Student: The target is the uncharacterized rice protein Os08g0218700/LOC_Os08g12160: AKEEKPVVVLPPAAAPGEAPSADAAAFVRSCCDTALQADRDGSSFCYYHLLPYAAFFEGNQVKVAEVAATILSTNLWVYVDQLRKVQGGAGKGDPNLNACVDDFSVAAGENITREALQSLGRLAAAGNGKRSKEDLENAQKWIKGVEKPYNGGIGKASGCEIGYLFTYSDDLPAQKTLGYTFDTASSLINHIKL

The starting binder is an antibody Fv: VH: EVQLVQSGAEVKKPGASVKVSCKASGYTFSDYHIHWVRQAPGQGLEWIGWINPNNGHTYYNEKFQGRATLTADTSTSTAYLELSSLRSEDTAVYYCARHSHELLWYFDYWGQGTLVTVSS VL: DIVMTQSPDSLAVSLGERATINCKSSKSVLYSEFNKNYLAWYQQKPGQPPKLLIYWASTRESGVPDRFSGSGSGTDFTLTISSLQAEDVAVYYCQQYLKYPTFGQGTKVEIK

The predicted pose of the binder on its target:
């Protein structure tokens, strides 16, 4: 099957050494704390990774979710690339690794990702009280699709056992943060108000 | 509230087997791996392995490969450790534990422990 | 495997004084792209299971008193109890989770 690499475009990050305004930083902190309050380390991850984009958000929580989703999609693609490299090398012939490559490749698919990001873009542009329920549901559907290989979904005949991937830890650095990247995007999307 | 409740203490002779249970409550049992860790008297913690209750997959520390068997019963939310060909060196408290996040295996919940004594 | 080595094996500290426990890993447990150390600390009181104190080398678990702090990076880590209390008598363990879990041998803390 043909591999497609989505083109993921993040807004401009702060230049090295450039601090965001106190108000912009406080807004990012507030969004992260609200969405991930029960998970202090997850909230810190959220803040650390979104702070460089603080100037872009302009008080719009949906823009925060949009950037988080873009980071997740980038991290997923990097992870699939790492999995494929292991599949061609140290993991050659490993049927679990093959299943993991298949499952995460579906989750990182260009079309479903583009549709989700477009829905988030429309939600961000619409403003409070005017946001489409359908657009939110599309973004939420994408997040549930990303979750499947990560959680191993009940009933999957050849599903990925992610616990075996620790055998390849040195070759899969993206694996270490994928859960937090997912939790960040998922929590922020699920806290969008229509 | 997450709880892991283990079966009671066991006394066994060398060469026998033991099966320790760990009943989980307060969360979706099939969403987390269950890890097993043991502690010999006056000694440190030794990781035995894990089971994924969703699909029955297991992984074992090399030291226990061939003697330890991990199983899970999702209908009762119970994980099991069976250790065969027991030796006096297997005298230990055996713990089950749950990790905090799917890929971050530090343990925020532990069972109360099960003492297994191997003596003739 | 990543071998975790603690020092000292035991220490006696007067009530209200500082206790310092060291942990060394045979390989770095720092994930540089996240800038996080995959290291946890546990407290184990007599007759009880281990209790999580610290993860990410320095982040306190919910409900853990402020007198417990973790520091260090890469291969060298420290657990500090700033003012030892009677209830802090326990064995303390470090554990890495960058790969399959491995634990230090433990450090016993006693009242002097």
């Amino acid at each position: 099957a043909k591999e497609e690499k989505p083109v993921v475009v993040l807004p401009p990050a702060a230049a090295p050494g450039e601090a965001p305004s106190a108000d912009a930083a406080a807004f990012v902190r507030s969004c992260c704390d609200t969405a991930l309050q029960a998970d202090r380390d997850g909230s810190s991850f959220c803040y650390y990774h979104l702070l460089p984009y603080a100037a872009f958000f302009e008080g719009n929580q949906v823009k925060v979710a949009e950037v988080a989703a873009t980071i997740l999609s980038t991290n997923l693609w990097v992870y699939v690339d790492q999995l494929r490299k292991v599949q061609g090398g140290a993991g050659k012939g490993d049927p679990n690794l093959n299943a993991c490559v298949d499952d995460f490749s579906v989750a990182a698919g260009e079309n479903i990702t583009r549709e989700a990001l477009q829905s988030l873009g429309r939600l961000a542009a619409a403003g409070n009280g005017k946001r489409s329920k359908e657009d939110l549901e599309n973004a939420q559907k994408w997040i549930k699709g990303v979750e499947k290989p990560y959680n191993g979904g009940i009933g999957k005949a050849s599903g990925c056992e992610i616990g075996y991937l620790f055998t390849y830890s040195d070759d899969l650095p993206a694996q270490k943060t994928l859960g937090y990247t997912f939790d960040t995007a998922s929590s922020l999307i699920n806290h969008i108000k229509l | 509230e997450v709880q892991l409740v283990q079966s009671g203490a066991e006394v066994k002779k060398p060469g026998a087997s033991v099966k320790v249970s760990c009943k989980a409550s307060g969360y979706t049992f099939s969403d987390y791996h269950i890890h097993w860790v043991r502690q010999a008297p006056g000694q440190g913690l030794e990781w035995i392995g894990w089971i994924n209750p969703n699909n029955g997959h297991t992984y074992y520390n090399e030291k226990f490969q061939g003697r330890a068997t991990l199983t899970a019963d999702t209908s009762t939310s119970t994980a099991y450790l069976e250790l065969s060909s027991l030796r006096s060196e297997d005298t230990a408290v055996y713990y089950c534990a749950r990790h905090s996040h799917e890929l971050l295996w530090y343990f925020d919940y532990w069972g109360q422990g099960t003492l297994v004594t191997v003596s003739s | 495997d990543i071998v975790m080595t603690q020092s000292p094996d035991s220490l006696a500290v007067s009530l209200g004084e500082r206790a310092t426990i060291n942990c060394k890993s045979s390989k770095s447990v720092l994930y540089s792209e996240f800038n996080k150390n995959y290291l946890a600390w546990y407290q184990q009181k007599p007759g009880q299971p281990p209790k999580l104190l610290i993860y990410w080398a320095s982040t306190r678990e919910s409900g853990v008193p402020d007198r417990f702090s973790g520091s260090g990076s890469g291969t060298d880590f420290t657990l500090t109890i700033s003012s030892l209390q009677a209830e802090d008598v326990a064995v303390y363990y470090c554990q890495q989770y960058l790969k399959y879990p491995t634990f230090g041998q433990g450090t016993k803390v006693e009242i002097k």

How does it sit?

Tutor: All structures and outcomes here are predictions, with no affinity measurements behind them. Numbering is sequential along each chain; binder residues carry VH or VL, and the rest are the target's.

The site is mostly helical. VH His33, Asn52, Asn55 and His57 hydrogen-bond to target Glu161, while VH Trp50 and Tyr59 rest against Tyr164. In CDR-H3, VH Leu103 and Trp105 cover Phe166. The VL loops gather around Lys176 and reach Phe45 and Tyr180.

Student: Is VH Leu103→Ile + VL Trp56→Arg an upgrade?

Tutor: No, it is a large predicted downgrade. VH Leu103 originally touches Ile162, Phe166 and Gln175, and VL Trp56 lies against Asp41 and Tyr180. The candidate has no reliable pose. Losing the aromatic face may matter, but neither edit can be blamed alone.

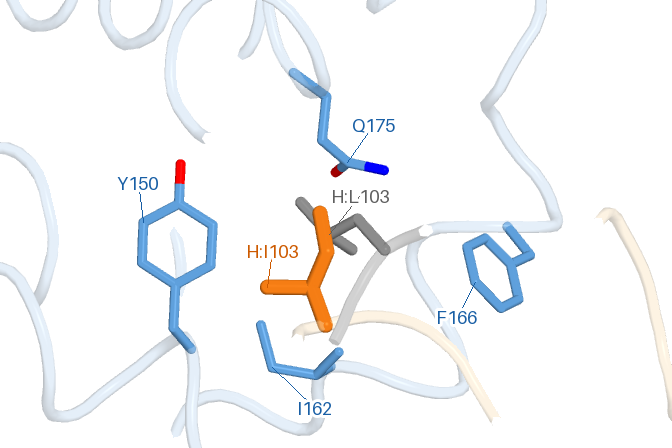
VH Leu103→Ile, with the old side chain gray, the new one orange, and target Tyr150, Ile162, Phe166 and Gln175 blue. Each close-up shows one of several predicted models, with close polar atoms joined by dashes; the text counts only contacts that most of the models share.

Student: Does VH His57→Arg + VH Trp105→Tyr retain, exceed or fall short of the starting design's binding?

Tutor: It is predicted to retain it, so the start stays. VH Arg57 still touches Glu161 and Tyr164 but trades the Glu161 hydrogen bond for bonds to Asn96 and the Gly159 backbone. The smaller VH Tyr105 keeps Phe166 and loses Gly163. The pose shifts, and gains seem to offset losses.

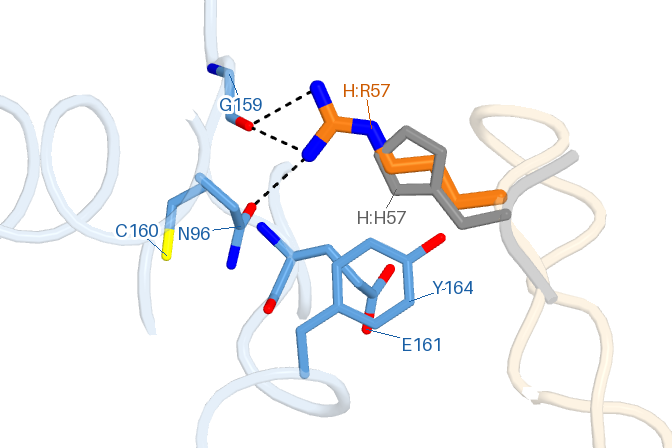
VH His57→Arg with target Asn96, Gly159, Glu161 and Tyr164.

Student: Does VH His57→Asn + VL Leu98→Tyr favour or disfavour binding?

Tutor: It favours predicted binding, and both edits carry forward. VH Asn57's amide preserves the hydrogen bond to Glu161 and the contact with Tyr164. VL Tyr98, like leucine, touches Lys176 and bonds to it through its own backbone. Elsewhere, VL Lys27 gains a salt bridge to Asp170, which may help, though neither edit can take sole credit.

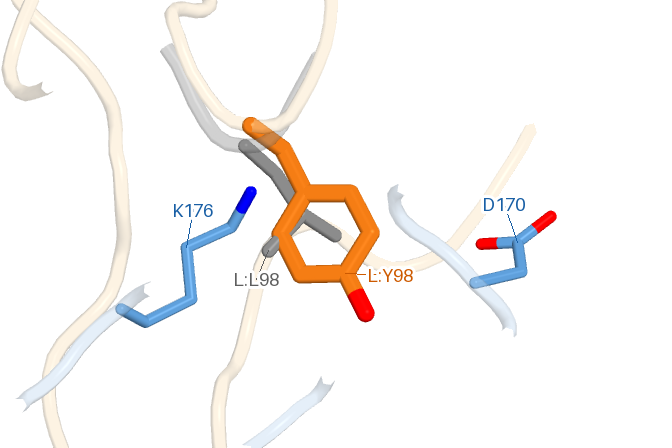
VL Leu98→Tyr with target Asp170 and Lys176.

Student: Is VH Asn57→His + VL Glu33→Arg an upgrade on the best design so far?

Tutor: No, it is a large computed downgrade. Beforehand, VH Asn57 bonds to Glu161 and VL Glu33 has no stable contact; afterwards, the binder cannot be placed with confidence. The start accommodates VH His57, so the charge reversal is a suspect, but an unproven one.

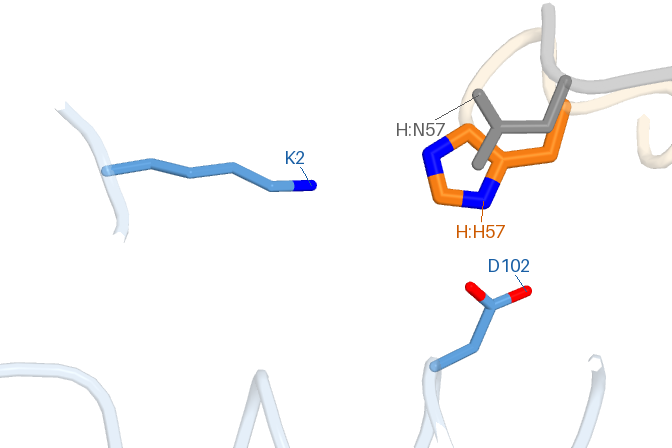
VH Asn57→His, with the old binder laid onto the new pose, near target Lys2 and Asp102.

Student: Does VL Glu33→Gln retain, exceed or fall short of the best design so far?

Tutor: It retains the modelled binding and is not kept. Neither side chain at this CDR-L1 position steadily touches the target, which may be why removing the charge matters little.

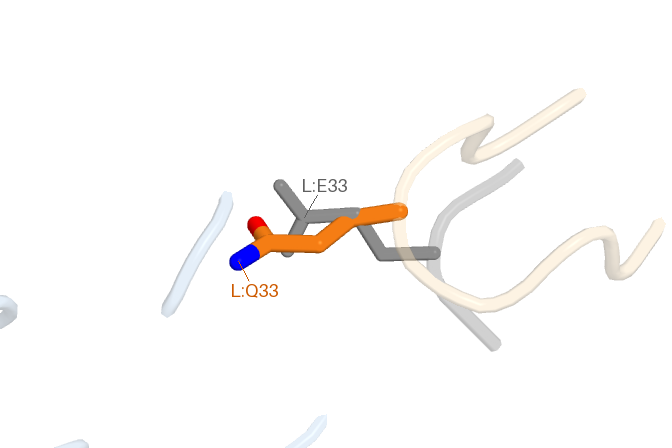
VL Glu33→Gln, with no target residue close enough to draw.

Student: Does VH Asn55→Ser + VH Glu102→Ile favour or disfavour binding?

Tutor: It is predicted to favour binding, and both edits stay. VH Ser55 maintains the hydrogen bond to Glu161. VH Glu102 lies against Tyr150 and Asn151, whereas isoleucine meets Ile162. A nonpolar side chain plausibly suits that hydrophobic neighbour, although the edits' effects cannot be separated.

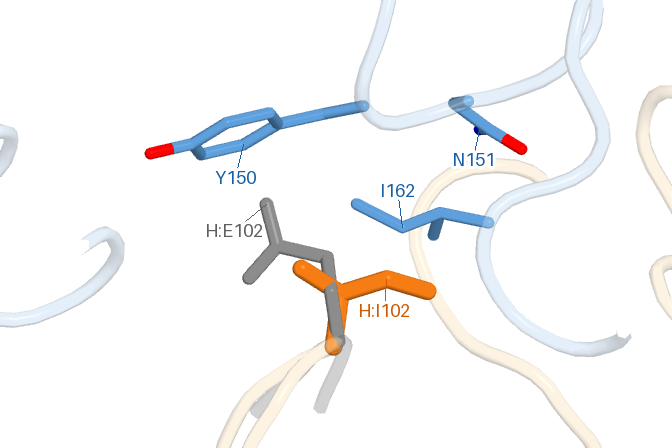
VH Glu102→Ile with target Tyr150, Asn151 and Ile162.

Student: Is VH Asn54→Val an upgrade?

Tutor: No, more of a predicted sidegrade, so asparagine stays. This CDR-H2 position exchanges a hydrogen bond to the Gly152 backbone for packing against Gly155 and Lys156. Nearby contacts form while others, including VH Leu104 with Tyr180, disappear, perhaps cancelling out.

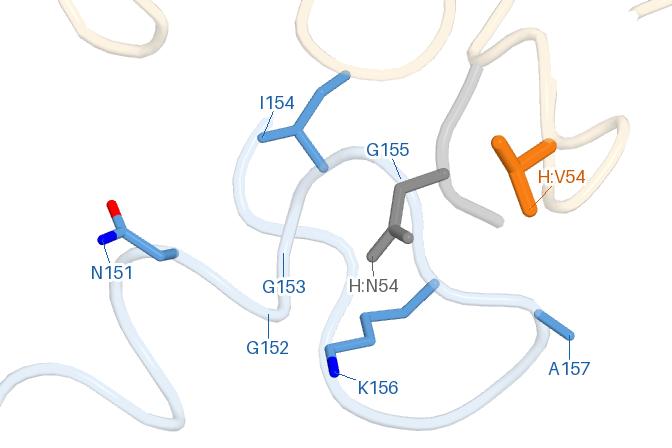
VH Asn54→Val with target Gly152, Gly155 and Lys156.

Student: Does VH Asn52→His + VH Leu103→Gln match, exceed or fall short of the best design so far?

Tutor: It about matches it in computed binding, and neither edit is kept. VH His52 still bonds to Glu161 and also touches Asn151. VH Gln103 keeps Tyr150 and gives up Ile162, Gln175 and Leu178, but its amide bonds to the Gly179 backbone. That bond may partly repay the lost packing.

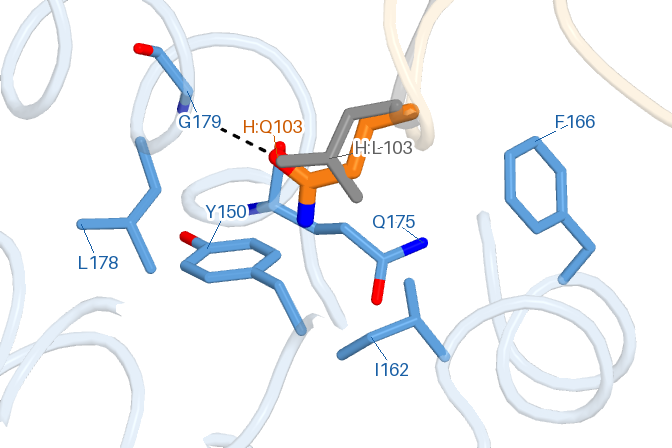
VH Leu103→Gln with target Tyr150, Ile162, Leu178 and Gly179.

Student: Does VL Tyr100→Lys favour or disfavour binding?

Tutor: It disfavours predicted binding, so tyrosine stays. This CDR-L3 tyrosine touches Phe166 and Thr167, and hydrogen-bonds to Thr167 and the Gly163 backbone. Lysine keeps only the Phe166 contact. A flexible, charged chain seems a poor substitute for a rigid ring bearing a hydroxyl.

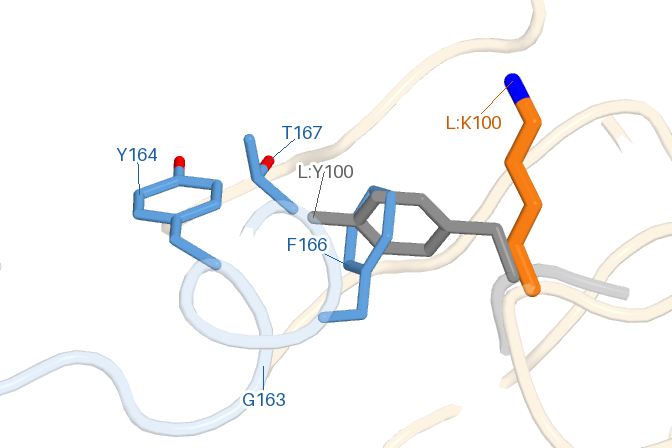
VL Tyr100→Lys with target Gly163, Phe166 and Thr167.

Student: Is VH Leu103→Phe + VL Phe34→Trp an upgrade?

Tutor: Yes, a slight predicted upgrade, and both carry forward. VH Phe103 keeps Tyr150, Ile162, Gln175 and Leu178 and also reaches Phe166. VL Trp34 adds Tyr180 to its contacts with Phe45, His49 and Thr177. Larger aromatics probably cover these surfaces a little better, though either edit could be responsible.

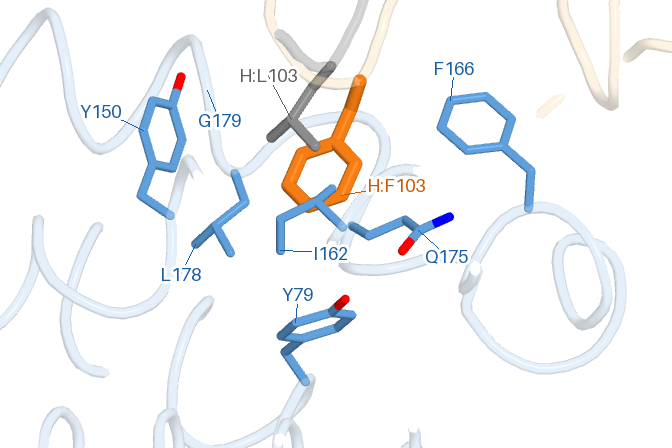
VH Leu103→Phe with target Tyr150, Ile162, Phe166, Gln175 and Leu178.

Student: Does VH Tyr32→Val retain, exceed or fall short of that design's binding?

Tutor: It is expected to retain it, and is not adopted. The CDR-H1 tyrosine only grazes Asn151, and valine makes no lasting contact, so this position appears peripheral.

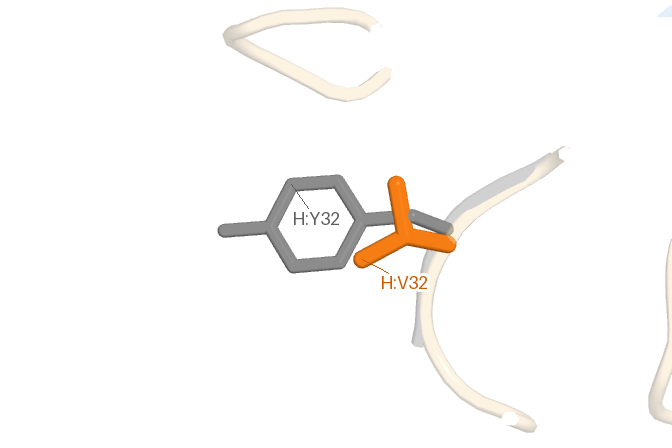
VH Tyr32→Val, with no target residue near enough to show.

Student: Does VH Leu104→Ala favour or disfavour binding?

Tutor: It does neither in the prediction, so the best design so far stands. Leucine rests against Tyr180, while alanine hardly reaches it. Leucine's full bulk seems unnecessary here.

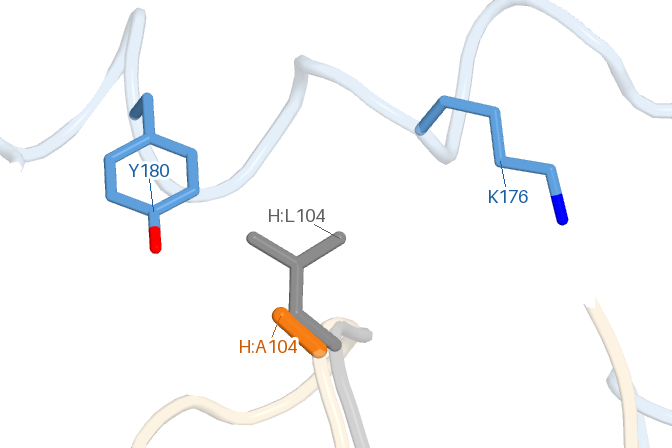
VH Leu104→Ala with target Lys176 and Tyr180.

Student: Is VH Leu104→Val an upgrade?

Tutor: Yes, a predicted upgrade, and it is kept. Valine preserves the Tyr180 contact. Meanwhile VH His33 gains Ile162 and VH Phe103 gains Leu165, though VH Ser55 loses its bond to Glu161. Valine may be compact enough to let CDR-H3 settle while, unlike alanine, still packing against the ring.

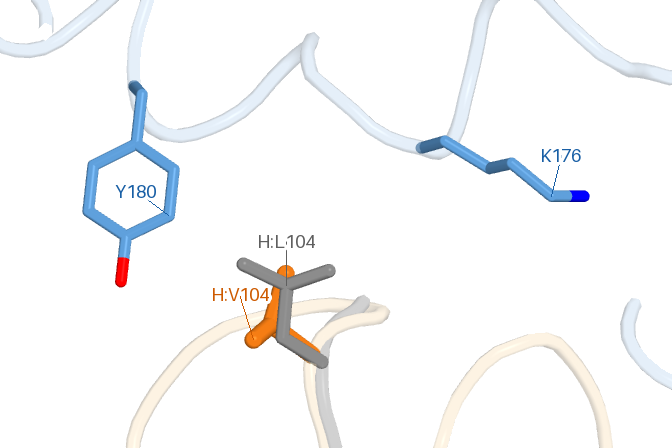
VH Leu104→Val with target Lys176 and Tyr180.

Student: Does VH Asp108→Trp + VL Tyr31→Trp match, exceed or fall short of the best design so far?

Tutor: Its predicted binding falls short, and neither edit stays. VH Asp108 forms a salt bridge with Arg40, whereas tryptophan merely brushes Ala38. VL Trp31 keeps Lys176 and Thr177 but loses tyrosine's packing against Pro173 and hydrogen bond to its backbone. Either lost polar interaction could account for the decline.

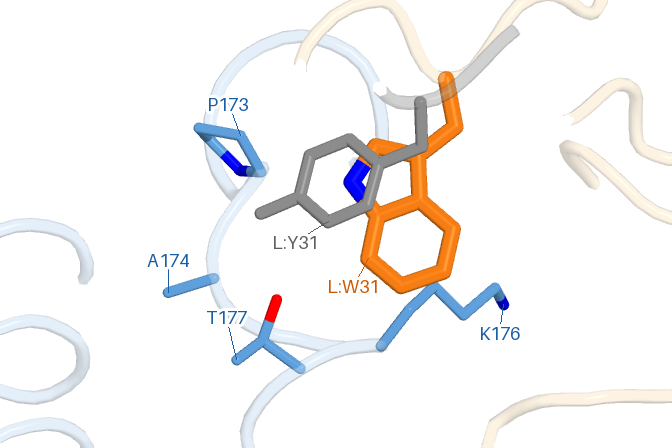
VL Tyr31→Trp with target Pro173, Ala174, Lys176 and Thr177.

Student: Which design is best overall?

Tutor: The one combining VH Asn55→Ser + His57→Asn + Glu102→Ile + Leu103→Phe + Leu104→Val with VL Phe34→Trp + Leu98→Tyr. Its predicted binding is far better than the start's, and its interface is modelled with confidence.

Its sequence is: VH: EVQLVQSGAEVKKPGASVKVSCKASGYTFSDYHIHWVRQAPGQGLEWIGWINPNSGNTYYNEKFQGRATLTADTSTSTAYLELSSLRSEDTAVYYCARHSHIFVWYFDYWGQGTLVTVSS VL: DIVMTQSPDSLAVSLGERATINCKSSKSVLYSEWNKNYLAWYQQKPGQPPKLLIYWASTRESGVPDRFSGSGSGTDFTLTISSLQAEDVAVYYCQQYYKYPTFGQGTKVEIK

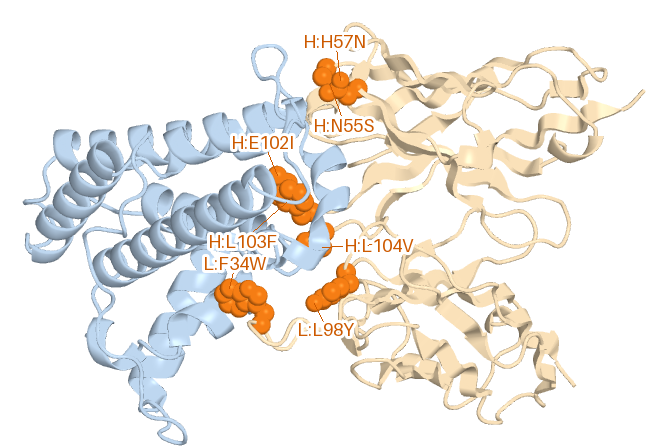
The whole final complex, with the target pale blue, the binder pale orange, and side chains that differ from the start as orange spheres.

Student: What does this target want from a binder?

Tutor: The predictions favour a hydrophobic CDR-H3. VH Ile102, Phe103 and Trp105 cover the patch around target Ile162 and Phe166, and compact VH Val104 meets Tyr180. Beside it, hydrogen-bond donors at VH 33, 52 and 57 surround Glu161, aromatics at VH 50 and 59 cover Tyr164, and large rings at VL 34 and 56 face Phe45 and Tyr180 respectively.

They also favour tyrosines at VL 31, 38 and 100 that bond to the target's backbone, and complementary charges: VH Asp108 and VL Glu61 for Arg40, and lysines at VL 27 and 99 for Asp170.

VH 32 and 54 tolerate valine without gain. Avoid lysine at VL 100. Be wary, too, of arginine at VL 33 or 56, isoleucine at VH 103, and tryptophan at VH 108 or VL 31, although those warnings rest only on paired edits.